The target is a topoisomerase DNA-binding C4 zinc finger domain-containing protein from Eubacteriales, and the chain shown may be only one domain of it. In a C4 zinc finger, four cysteines hold a zinc ion.

Target sequence: MNEFIREGWQDCDNCGKEYLVRKVKYPITDSAHTINCPYCYAIVGKVPKGTDDYDLLTKEEMLRRQEDYNSRPECPECGKKMVIREGYSKFWGCSNFPTCNGSRKIQE

The binder is a nanobody, and both chains are numbered sequentially from their first residue. Everything here is computed: the structures are models, and each binding effect is a prediction drawn from them, not a measurement.

The site combines a helix (E61 to Y69), strand residues such as R22, H33 to N36 and Y54 to L57, and loops that include K25, Y26 and P38. It is rich in positive charge (R22, K25, R64, R65, R72), with acidic D53, D55, E61 and D68 and aromatic Y26, Y41 and Y69 set among it. In the starting design, CDR3 meets the helix and K25, with Y102 on R65, Y69 and R72. CDR1 reaches V24, Y26 and Y41, and CDR2 lies over I28, H33 and I35.

Starting binder: QVQLVESGGGLVQPRGSLRLSCAASGFFYYFQQMSWYRQAPGKEREMVSTINGNGGSTNYSDSVKGRFTISRDNAKNTVYLHMNSLKPEDTAVYYCNADDGYDDPWGQGTQVTVSS

The predicted pose of the binder on its target:
């Protein structure tokens, strides 16, 4: 087990399952803590005080994200993927908003 | 896609308490860092409190440290902000945000007003 966490796909030494390590944008640096396998909760790393922090994601979650992304409509104005936004009701808005104002109705 | 919905805002007296909730919805469970931000009229949005997804570590801005407590219930996909000893300067719209490395969603906000 390495005290410094490497980003990317790793195997859990306890359960053998593969998980993804990503660095968080705004780490909490006030305390040291452990990080744990998202499947079996065994300690897979230690995060020292004053360093980056990490989220650990299951392979299943990453597959769900890929399928979700692939299922999203493309913006009719710029072709970028769309995201659900809410005004008076939910709709597809361009991921490049406000630079692009494309929108679509959500189909039931 | 994960959507965040804040609730629990309202009008409260000084030195009062209020609990905000941020419910996450979607088809997948998040173990990601969640934060509360606030924006008062005429001011920039500022960080209030953050909780990490993996170990329950928390952080607070100096203006709320000792008065606010962030917590999470991952079974309900909900993050809470328990606010104590409220002051008029805590008046703002409170937003939750997830640093999930994908959509990084924001909620629509809930208004907190502390009477003077």
């Amino acid at each position: 087990m390495n005290e410094f966490i490497r980003e990317g796909w790793q195997d859990c030494d306890n359960c053998g399952k593969e998980y993804l390590v990503r660095k968080v944008k705004y780490p909490i640096t006030d305390s040291a803590h452990t990080i744990n396998c998202p499947y079996c909760y065994a300690i897979v790393g230690k995060v020292p005080k004053g360093t980056d922090d990490y989220d650990l994601l299951t392979k299943e979650e990453m597959l769900r994200r890929q399928e979700d992304y692939n299922s999203r409509p493309e913006c009719p104005e710029c072709g970028k993927k769309m995201v659900i936004r809410e005004g008076y009701s939910k709709f597809w808005g361009c991921s490049n908003f406000p630079t692009c104002n494309g929108s679509r109705k959500i189909q039931e | 896609q994960v959507q965040l919905v804040e609730s629990g805002g309202g009008l409260v007296q000084p030195r009062g308490s209020l609990r905000l909730s941020c419910a996450a919805s979607g088809f997948f469970y998040y173990f990601q860092q969640m934060s509360w931000y606030r924006q008062a009229p005429g001011k920039e949005r500022e960080m209030v409190s953050t909780i990490n997804g993996n170990g329950g570590s928390t952080n607070y801005s100096d203006s709320v440290k000792g008065r606010f407590t962030i917590s999470r219930d991952n079974a309900k996909n909900t993050v809470y902000l328990h606010m104590n000893s409220l002051k008029p300067e805590d008046t703002a719209v409170y937003y939750c945000n997830a640093d999930d490395g994908y959509d990084d969603p924001w909620g629509q906000g809930t208004q907190v007003t502390v009477s003077s």

Q: The first trial makes one CDR2 replacement, G55N. G55 has no steady contact with the target. Does G55N reduce the binder's predicted affinity for the target?

A: Yes, predicted affinity seems to decrease, and by a lot, so the incumbent stays. The model can't place N55 reliably, and the contacts don't explain the drop.

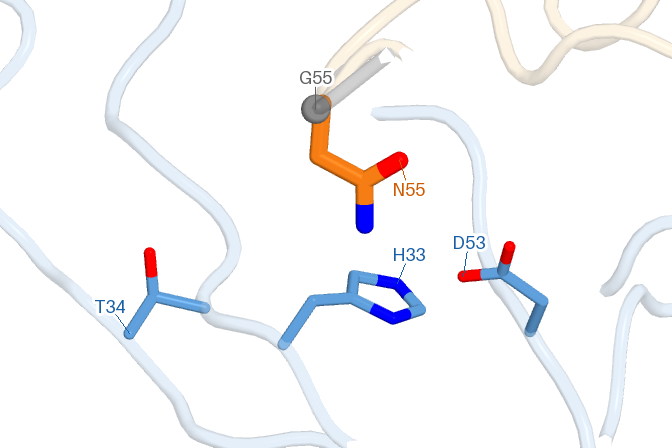
Close-up of the binder's G55N laid onto the earlier design's pose, with the old side chain gray, the new one orange and the target's H33, T34 and D53 blue. The close-ups each come from a single predicted structure, whose polar contacts are dashed; the text follows the consensus of the predictions, so the two can differ.

Q: Next come F31R in CDR1 and Y102P in CDR3. F31 packs against the target's Y41. Y102 packs against R65, Y69 and R72 and hydrogen-bonds with the same stretch and D68. Relative to the incumbent, is the F31R/Y102P variant predicted to be a tighter or a looser binder?

A: Looser, by a wide margin, so neither replacement is kept. R31 still lies against Y41, but P102 has no steady contact and the whole pose shifts. Proline probably can't replace the aromatic ring lost at 102, though the pairing leaves the share of F31R open.

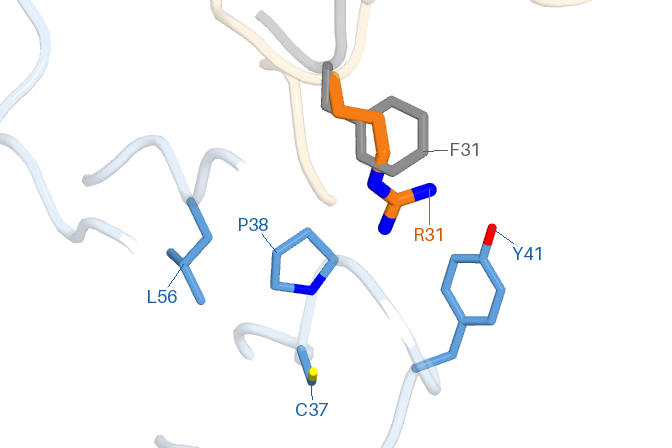
Close-up of the binder's F31R beside the target's C37, P38, Y41 and L56.

Q: This trial joins F28L, Y30K and Q33H in CDR1 with Y102F in CDR3. F28 has no steady contact, and Y30 only grazes E61 and R65. Q33 packs on V24 and hydrogen-bonds to the backbone of Y26, while Y102 holds R65, Y69, R72 and D68. Tell me whether F28L/Y30K/Q33H/Y102F is predicted to affect how the binder binds the target.

A: It doesn't appear to; the prediction is about level, and the incumbent stays. H33 now reaches D55 as well as V24. F102 gives up the hydrogen bonds of Y102 but packs on M62, R65, Q66 and Y69. Gains and losses may roughly cancel, since phenylalanine keeps the ring but not the hydroxyl.

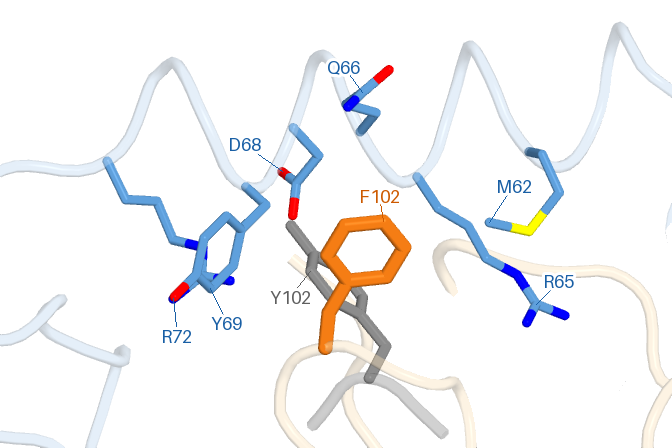
Close-up of the binder's Y102F beside the target's M62, R65, Q66, D68, Y69 and R72.

Q: Two replacements follow, N54S in CDR2 and Y102D in CDR3. N54 packs on I35, and Y102 makes the helix contacts already described. Does N54S/Y102D reduce the binder's predicted affinity?

A: Yes, predicted affinity seems to fall sharply, and the incumbent stands. Neither new side chain can be placed with confidence, so there are no new contacts to read. Aspartate has no aromatic ring to lay on the helix, which may be part of the cost.

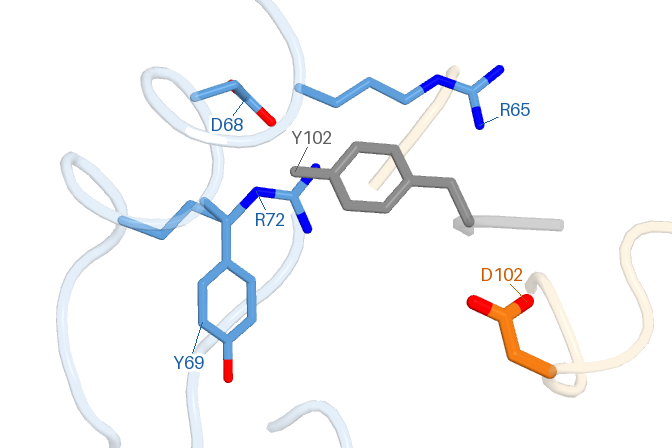
Close-up of the binder's Y102D laid onto the earlier design's pose, beside the target's R65, D68, Y69 and R72.

Q: Now F28I, Q33H and S35A in CDR1 are joined by G55N in CDR2. Q33 touches V24 and the backbone of Y26; F28, S35 and G55 have no steady contact. Is the F28I/Q33H/S35A/G55N variant predicted to be a tighter or a looser binder than the incumbent?

A: Tighter, and all four replacements carry forward in a new incumbent. H33 packs on V24, Y26 and D53 and hydrogen-bonds with D53 and D55. A35 packs on Y26, and N55 bonds with H33 and the backbone of T34. Histidine's polar ring probably suits the acidic pair D53 and D55, but the four were never separated. G55N, so costly alone, is tolerated in this company.

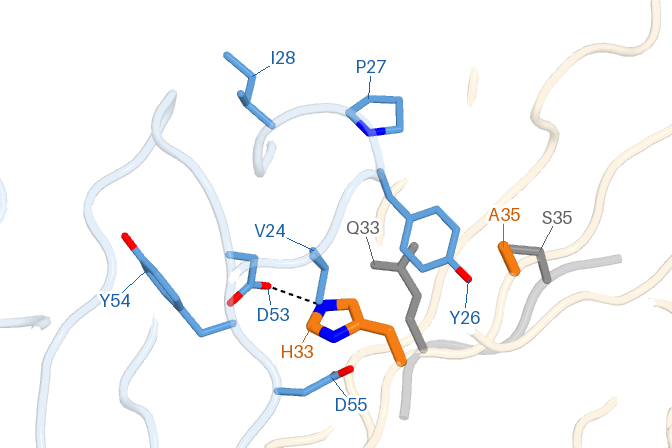
Close-up of the binder's Q33H and S35A beside the target's V24, Y26, P27, I28, D53, Y54 and D55.

Q: Y102F returns, this time with D103Q, both in CDR3. In the incumbent, Y102 packs on R65, Q66 and Y69, and D103 forms a salt bridge with R72. Tell me whether Y102F/D103Q is predicted to affect binding.

A: It seems to: predicted binding weakens, and the incumbent is unchanged. F102 adds M62 to its packing, while Q103 rests on Y69. Uncharged glutamine can't keep the salt bridge with R72, a likely cost, though Q1 also loses contacts with D68, V83 and I84.

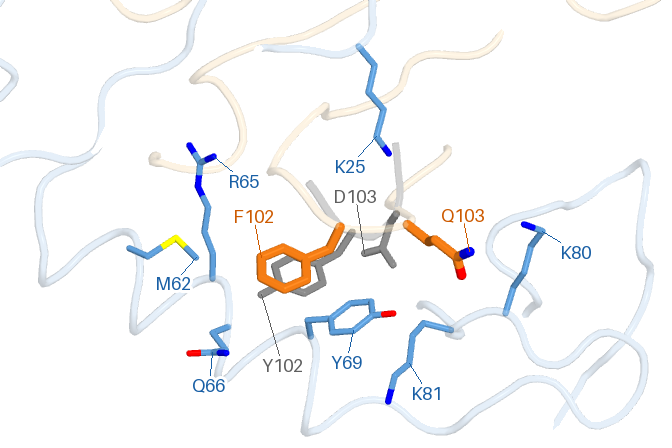
Close-up of the binder's Y102F and D103Q beside the target's K25, M62, R65, Q66, Y69, K80 and K81.

Q: Four replacements arrive together: F31L in CDR1, N54Y and S57T in CDR2, and D104N in CDR3. F31 packs on P38 and Y41. N54 packs on N36 and L56 and bonds to the backbone of N36. S57 packs on H33, and D104 pairs with K25. Does F31L/N54Y/S57T/D104N reduce predicted affinity?

A: Yes, predicted affinity seems to drop heavily, so none is adopted. The model settles on no dependable position for any of the four. Asparagine lacks the charge that D104 offers K25, but the blame can't be divided.

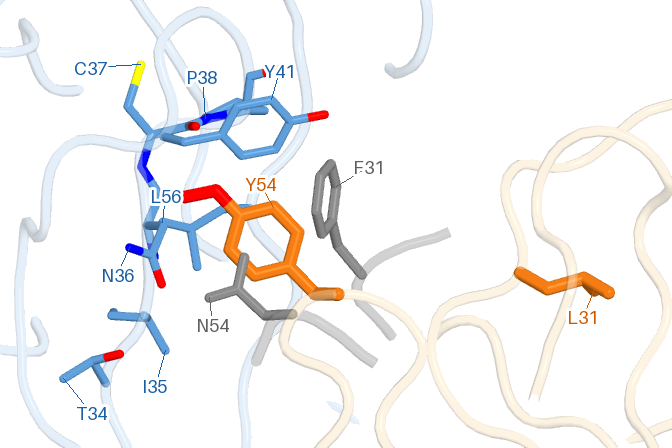
Close-up of the binder's N54Y and F31L beside the target's T34, I35, N36, C37, P38, Y41 and L56.

Q: This trial pairs N59S in CDR2 with D99L in CDR3. N59 packs on T29 and D30 and bonds to the backbone of D30. D99 packs on K25, and its own backbone bonds to R22. Is N59S/D99L predicted to bind more tightly or more loosely than the incumbent?

A: More loosely, and the incumbent remains. S59 only brushes D30, and L99 moves its packing to Y26. Leucine brings no charge to a spot beside R22 and K25, which probably hurts, but N59S may contribute too.

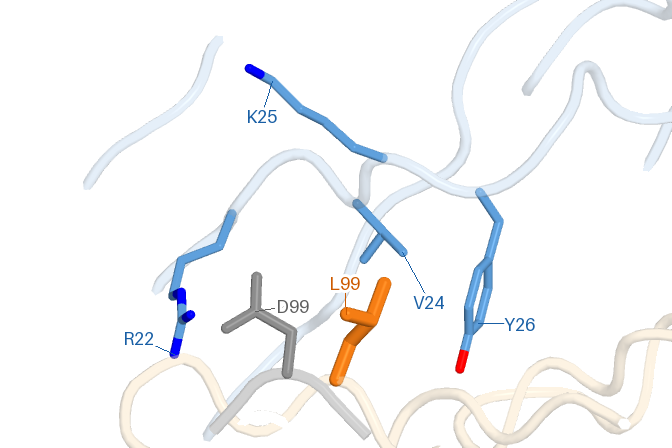
Close-up of the binder's D99L beside the target's R22, V24, K25 and Y26.

Q: In CDR3, D100N is combined with Y102F. D100 packs on R65 and makes a backbone hydrogen bond to it; Y102 packs on R65, Q66 and Y69. Tell me whether D100N/Y102F is predicted to affect binding.

A: It seems to: predicted binding improves, and both replacements join the incumbent. N100 keeps the backbone hydrogen bond to R65, and F102 extends its packing to M62. More nonpolar contact at 102 may help, but the credit is shared with D100N.

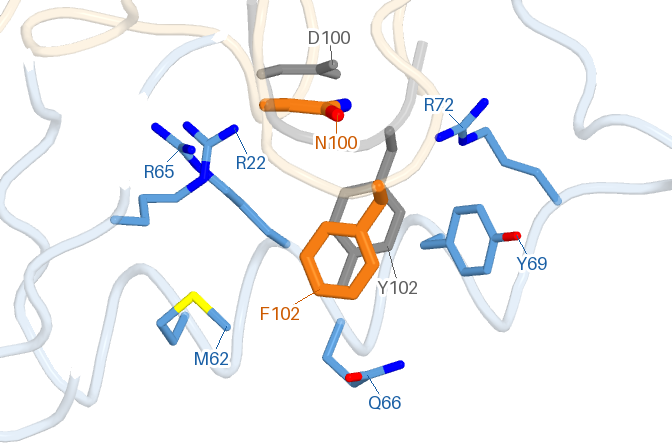
Close-up of the binder's Y102F and D100N beside the target's R22, M62, R65, Q66, Y69 and R72.

Q: F31Y in CDR1 now comes with N97D, F102L and D104G in CDR3. F31 has no steady contact in this model, and N97 bonds with K25 and Y26. F102 packs on M62, R65, Q66 and Y69, and D104 pairs with K25. Does F31Y/N97D/F102L/D104G reduce predicted affinity?

A: Yes, predicted affinity seems to fall a long way, and the incumbent holds. Y31 gains a hydrogen bond to Y41, and D97 a salt bridge with K25. L102, however, keeps only Y69, and G104 just grazes R72. Losing the aromatic ring at 102 and the charge at 104 probably outweighs those gains.

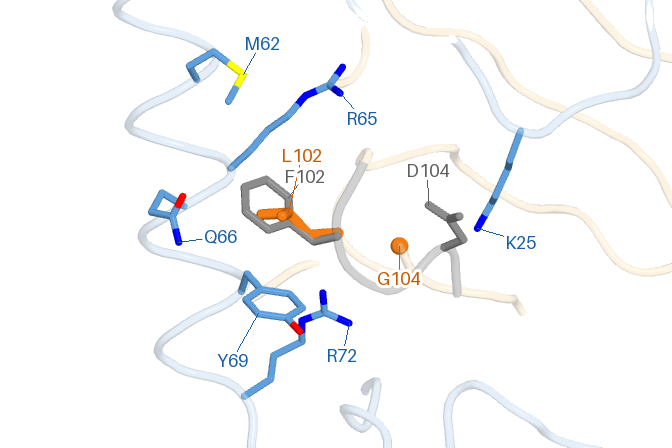
Close-up of the binder's F102L and D104G beside the target's K25, M62, R65, Q66, Y69 and R72.

Q: T50Y, in CDR2, is tried alone. T50 has no steady contact in the incumbent. Is the T50Y variant predicted to be tighter or looser?

A: Neither; predicted affinity matches the incumbent, which stays as it is. Y50 packs on Y26 and bonds with D53, but N52 loses its bond to the backbone of Y54. The added contacts bring no predicted gain.

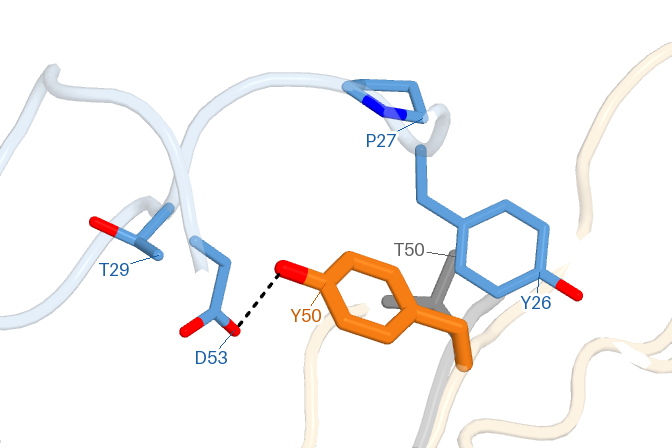
Close-up of the binder's T50Y beside the target's Y26, P27, T29 and D53.

Q: S57D in CDR2 is joined by F102S in CDR3. S57 packs on H33, and F102 on M62, R65, Q66 and Y69. Tell me whether S57D/F102S is predicted to affect binding.

A: It seems to: predicted binding weakens greatly, and the incumbent stays. Neither new residue has a trustworthy placement. Small, polar serine can't supply the ring at 102, a likely cause, though S57D is not cleared.

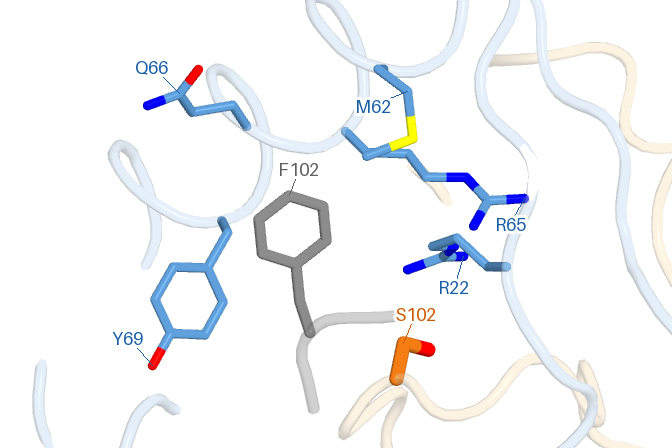
Close-up of the binder's F102S beside the target's R22, M62, R65, Q66 and Y69.

Q: Y29F, in CDR1, is a single replacement that removes one hydroxyl. Y29 only skims R64. Does it reduce predicted affinity?

A: No, predicted affinity seems to increase, and F29 enters the incumbent. F29 itself has no steady contact. Nearby, G26 gains a backbone hydrogen bond to R64, F31 packs on L57 and H33 bonds with D53, while a few contacts elsewhere vanish. Why losing the hydroxyl helps isn't clear from the contacts.

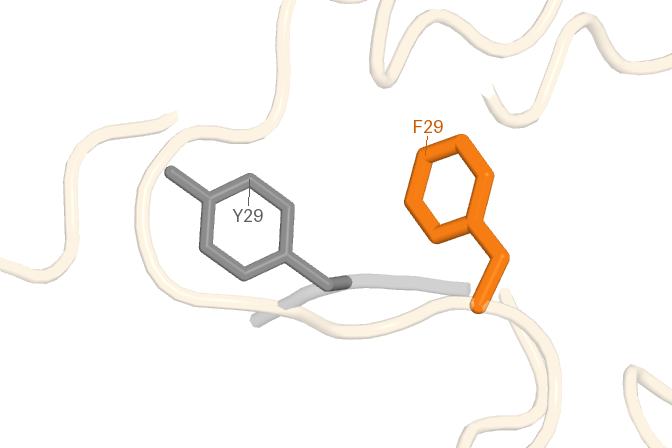
Close-up of the binder's Y29F, with the old binder laid onto the new pose and no target residue close enough to be drawn.

Q: F31G in CDR1 is paired with T50L in CDR2. F31 now packs on P38, L57, T58 and E61, with a backbone hydrogen bond to R65; T50 packs on Y26. Is F31G/T50L predicted to bind more tightly or more loosely than the incumbent?

A: Far more loosely, so the incumbent keeps its place. Neither G31 nor L50 is modelled with any certainty. Glycine has no side chain to fill the space of F31, a probable loss, but T50L is not ruled out.

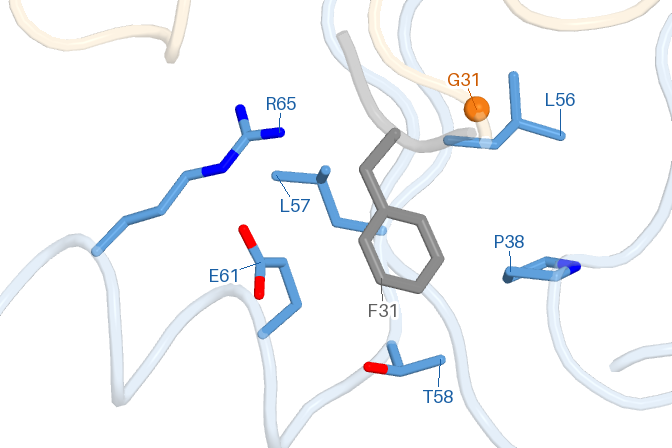
Close-up of the binder's F31G beside the target's P38, L56, L57, T58, E61 and R65.

Q: Here A35S (CDR1), N54H (CDR2), D99W and G101S (both CDR3) are combined. A35 packs on Y26, N54 holds N36, and G101 only grazes R22. D99 has a salt bridge with R22 and further contacts with K25 and Y26. Tell me whether A35S/N54H/D99W/G101S is predicted to affect binding.

A: It seems to: predicted binding weakens severely, and nothing is adopted. W99 packs widely, from R22 to K25 and on D55, and S101 bonds with R22. H54 shifts to Y54, D55 and L56, while S35 merely brushes Y26. Bulk at 99 probably can't stand in for the lost negative charge, though four changes are entangled.

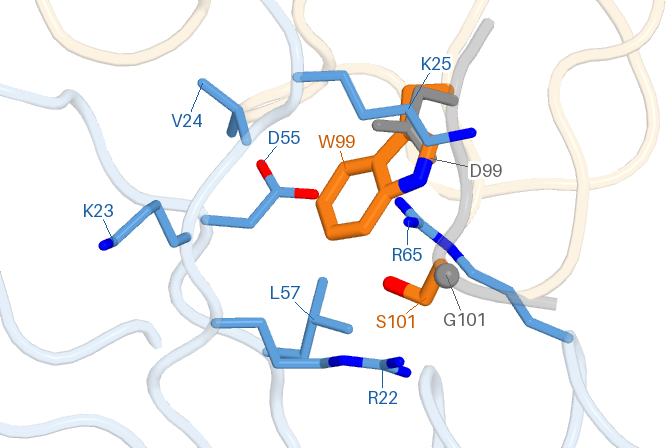
Close-up of the binder's D99W and G101S beside the target's R22, K23, V24, K25, D55, L57 and R65.

Q: F27W in CDR1 is tried with D103V in CDR3. F27 barely reaches R64; D103 packs on Y69 and forms a salt bridge with R72. Does F27W/D103V reduce predicted affinity?

A: Yes, predicted affinity seems to decrease markedly, and the incumbent survives. W27 packs on E61, and V103 on Y69, R72 and V83. Valine has no charge for R72, the likelier fault, but F27W came along with it.

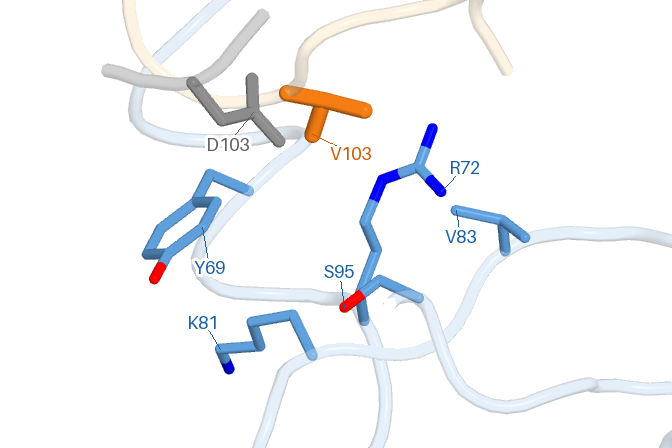
Close-up of the binder's D103V beside the target's Y69, R72, K81, V83 and S95.

Q: H33Q, alone, restores the starting residue in CDR1. H33 packs on V24, Y26, D53 and Y54 and hydrogen-bonds with D53 and D55. Is the H33Q variant predicted to be tighter or looser?

A: Much looser, so H33 stays. Q33 keeps only V24, and A35 also loses Y26. With a single replacement, the effect belongs to this position: glutamine has no ring and here leaves both aspartates without their partner.

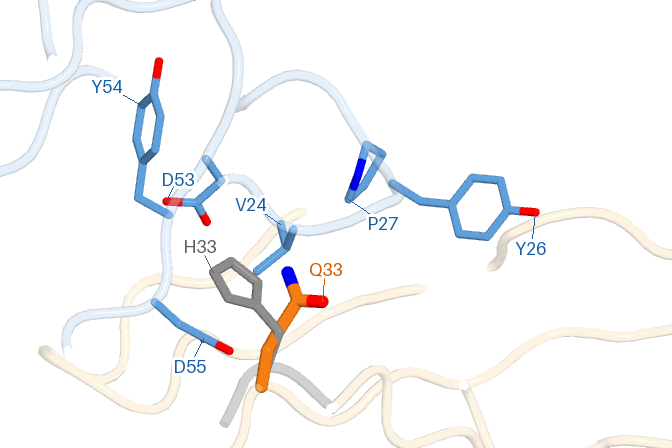
Close-up of the binder's H33Q beside the target's V24, Y26, P27, D53, Y54 and D55.

Q: Q32R, also alone and in CDR1, replaces a residue that hydrogen-bonds with R65. Tell me whether Q32R is predicted to affect binding.

A: It seems to: predicted binding weakens strongly, and Q32 is retained. R32 forms a salt bridge with E61 but sits near the like-charged R65. That repulsion probably costs more than the new pairing returns, and F31 loses P38 and L57 as well.

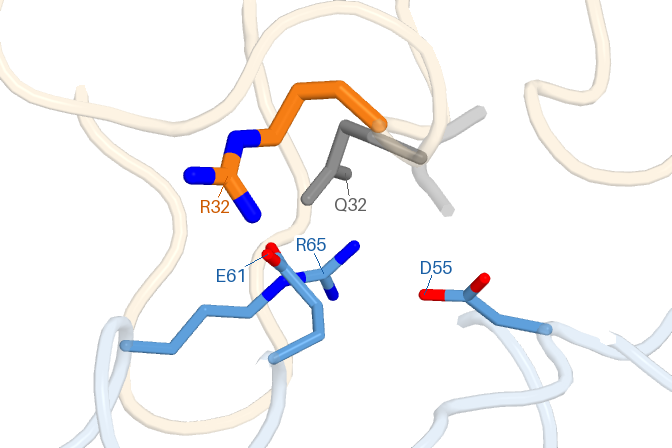
Close-up of the binder's Q32R beside the target's D55, E61 and R65.

Q: Which design is the overall best?

A: The incumbent set by Y29F, predicted to bind far better than the start. It carries F28I, Y29F, Q33H, S35A, G55N, D100N and Y102F.

Final binder: QVQLVESGGGLVQPRGSLRLSCAASGFIFYFQHMAWYRQAPGKEREMVSTINGNNGSTNYSDSVKGRFTISRDNAKNTVYLHMNSLKPEDTAVYYCNADNGFDDPWGQGTQVTVSS

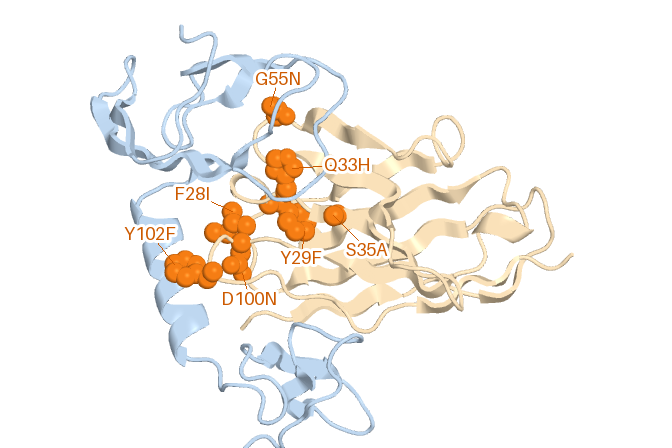
The whole final complex, with the target pale blue, the binder pale orange and the side chains that differ from the start shown as orange spheres.

Q: What does this target want from a binder?

A: The predictions favor an aromatic side chain at 102, lying on M62, R65, Q66 and Y69. Tyrosine and phenylalanine both serve, while every variant with proline, aspartate, leucine or serine there fell far behind, always with other changes present. They favor acidic residues at 99, 103 and 104, facing R22, R72 and K25; uncharged substitutes appeared only in weaker variants, again never alone. Histidine at 33, against D53 and D55, has firmer support, because H33Q was tested by itself. So does a neutral, polar residue at 32: avoid adding positive charge beside R65. Keeping phenylalanine at 31 and asparagine at 54 looks prudent, since every variant that changed either did much worse, but none isolates them. Position 50 accepts tyrosine without gain. N55 depends on its surroundings, and the benefit of F29 remains unexplained.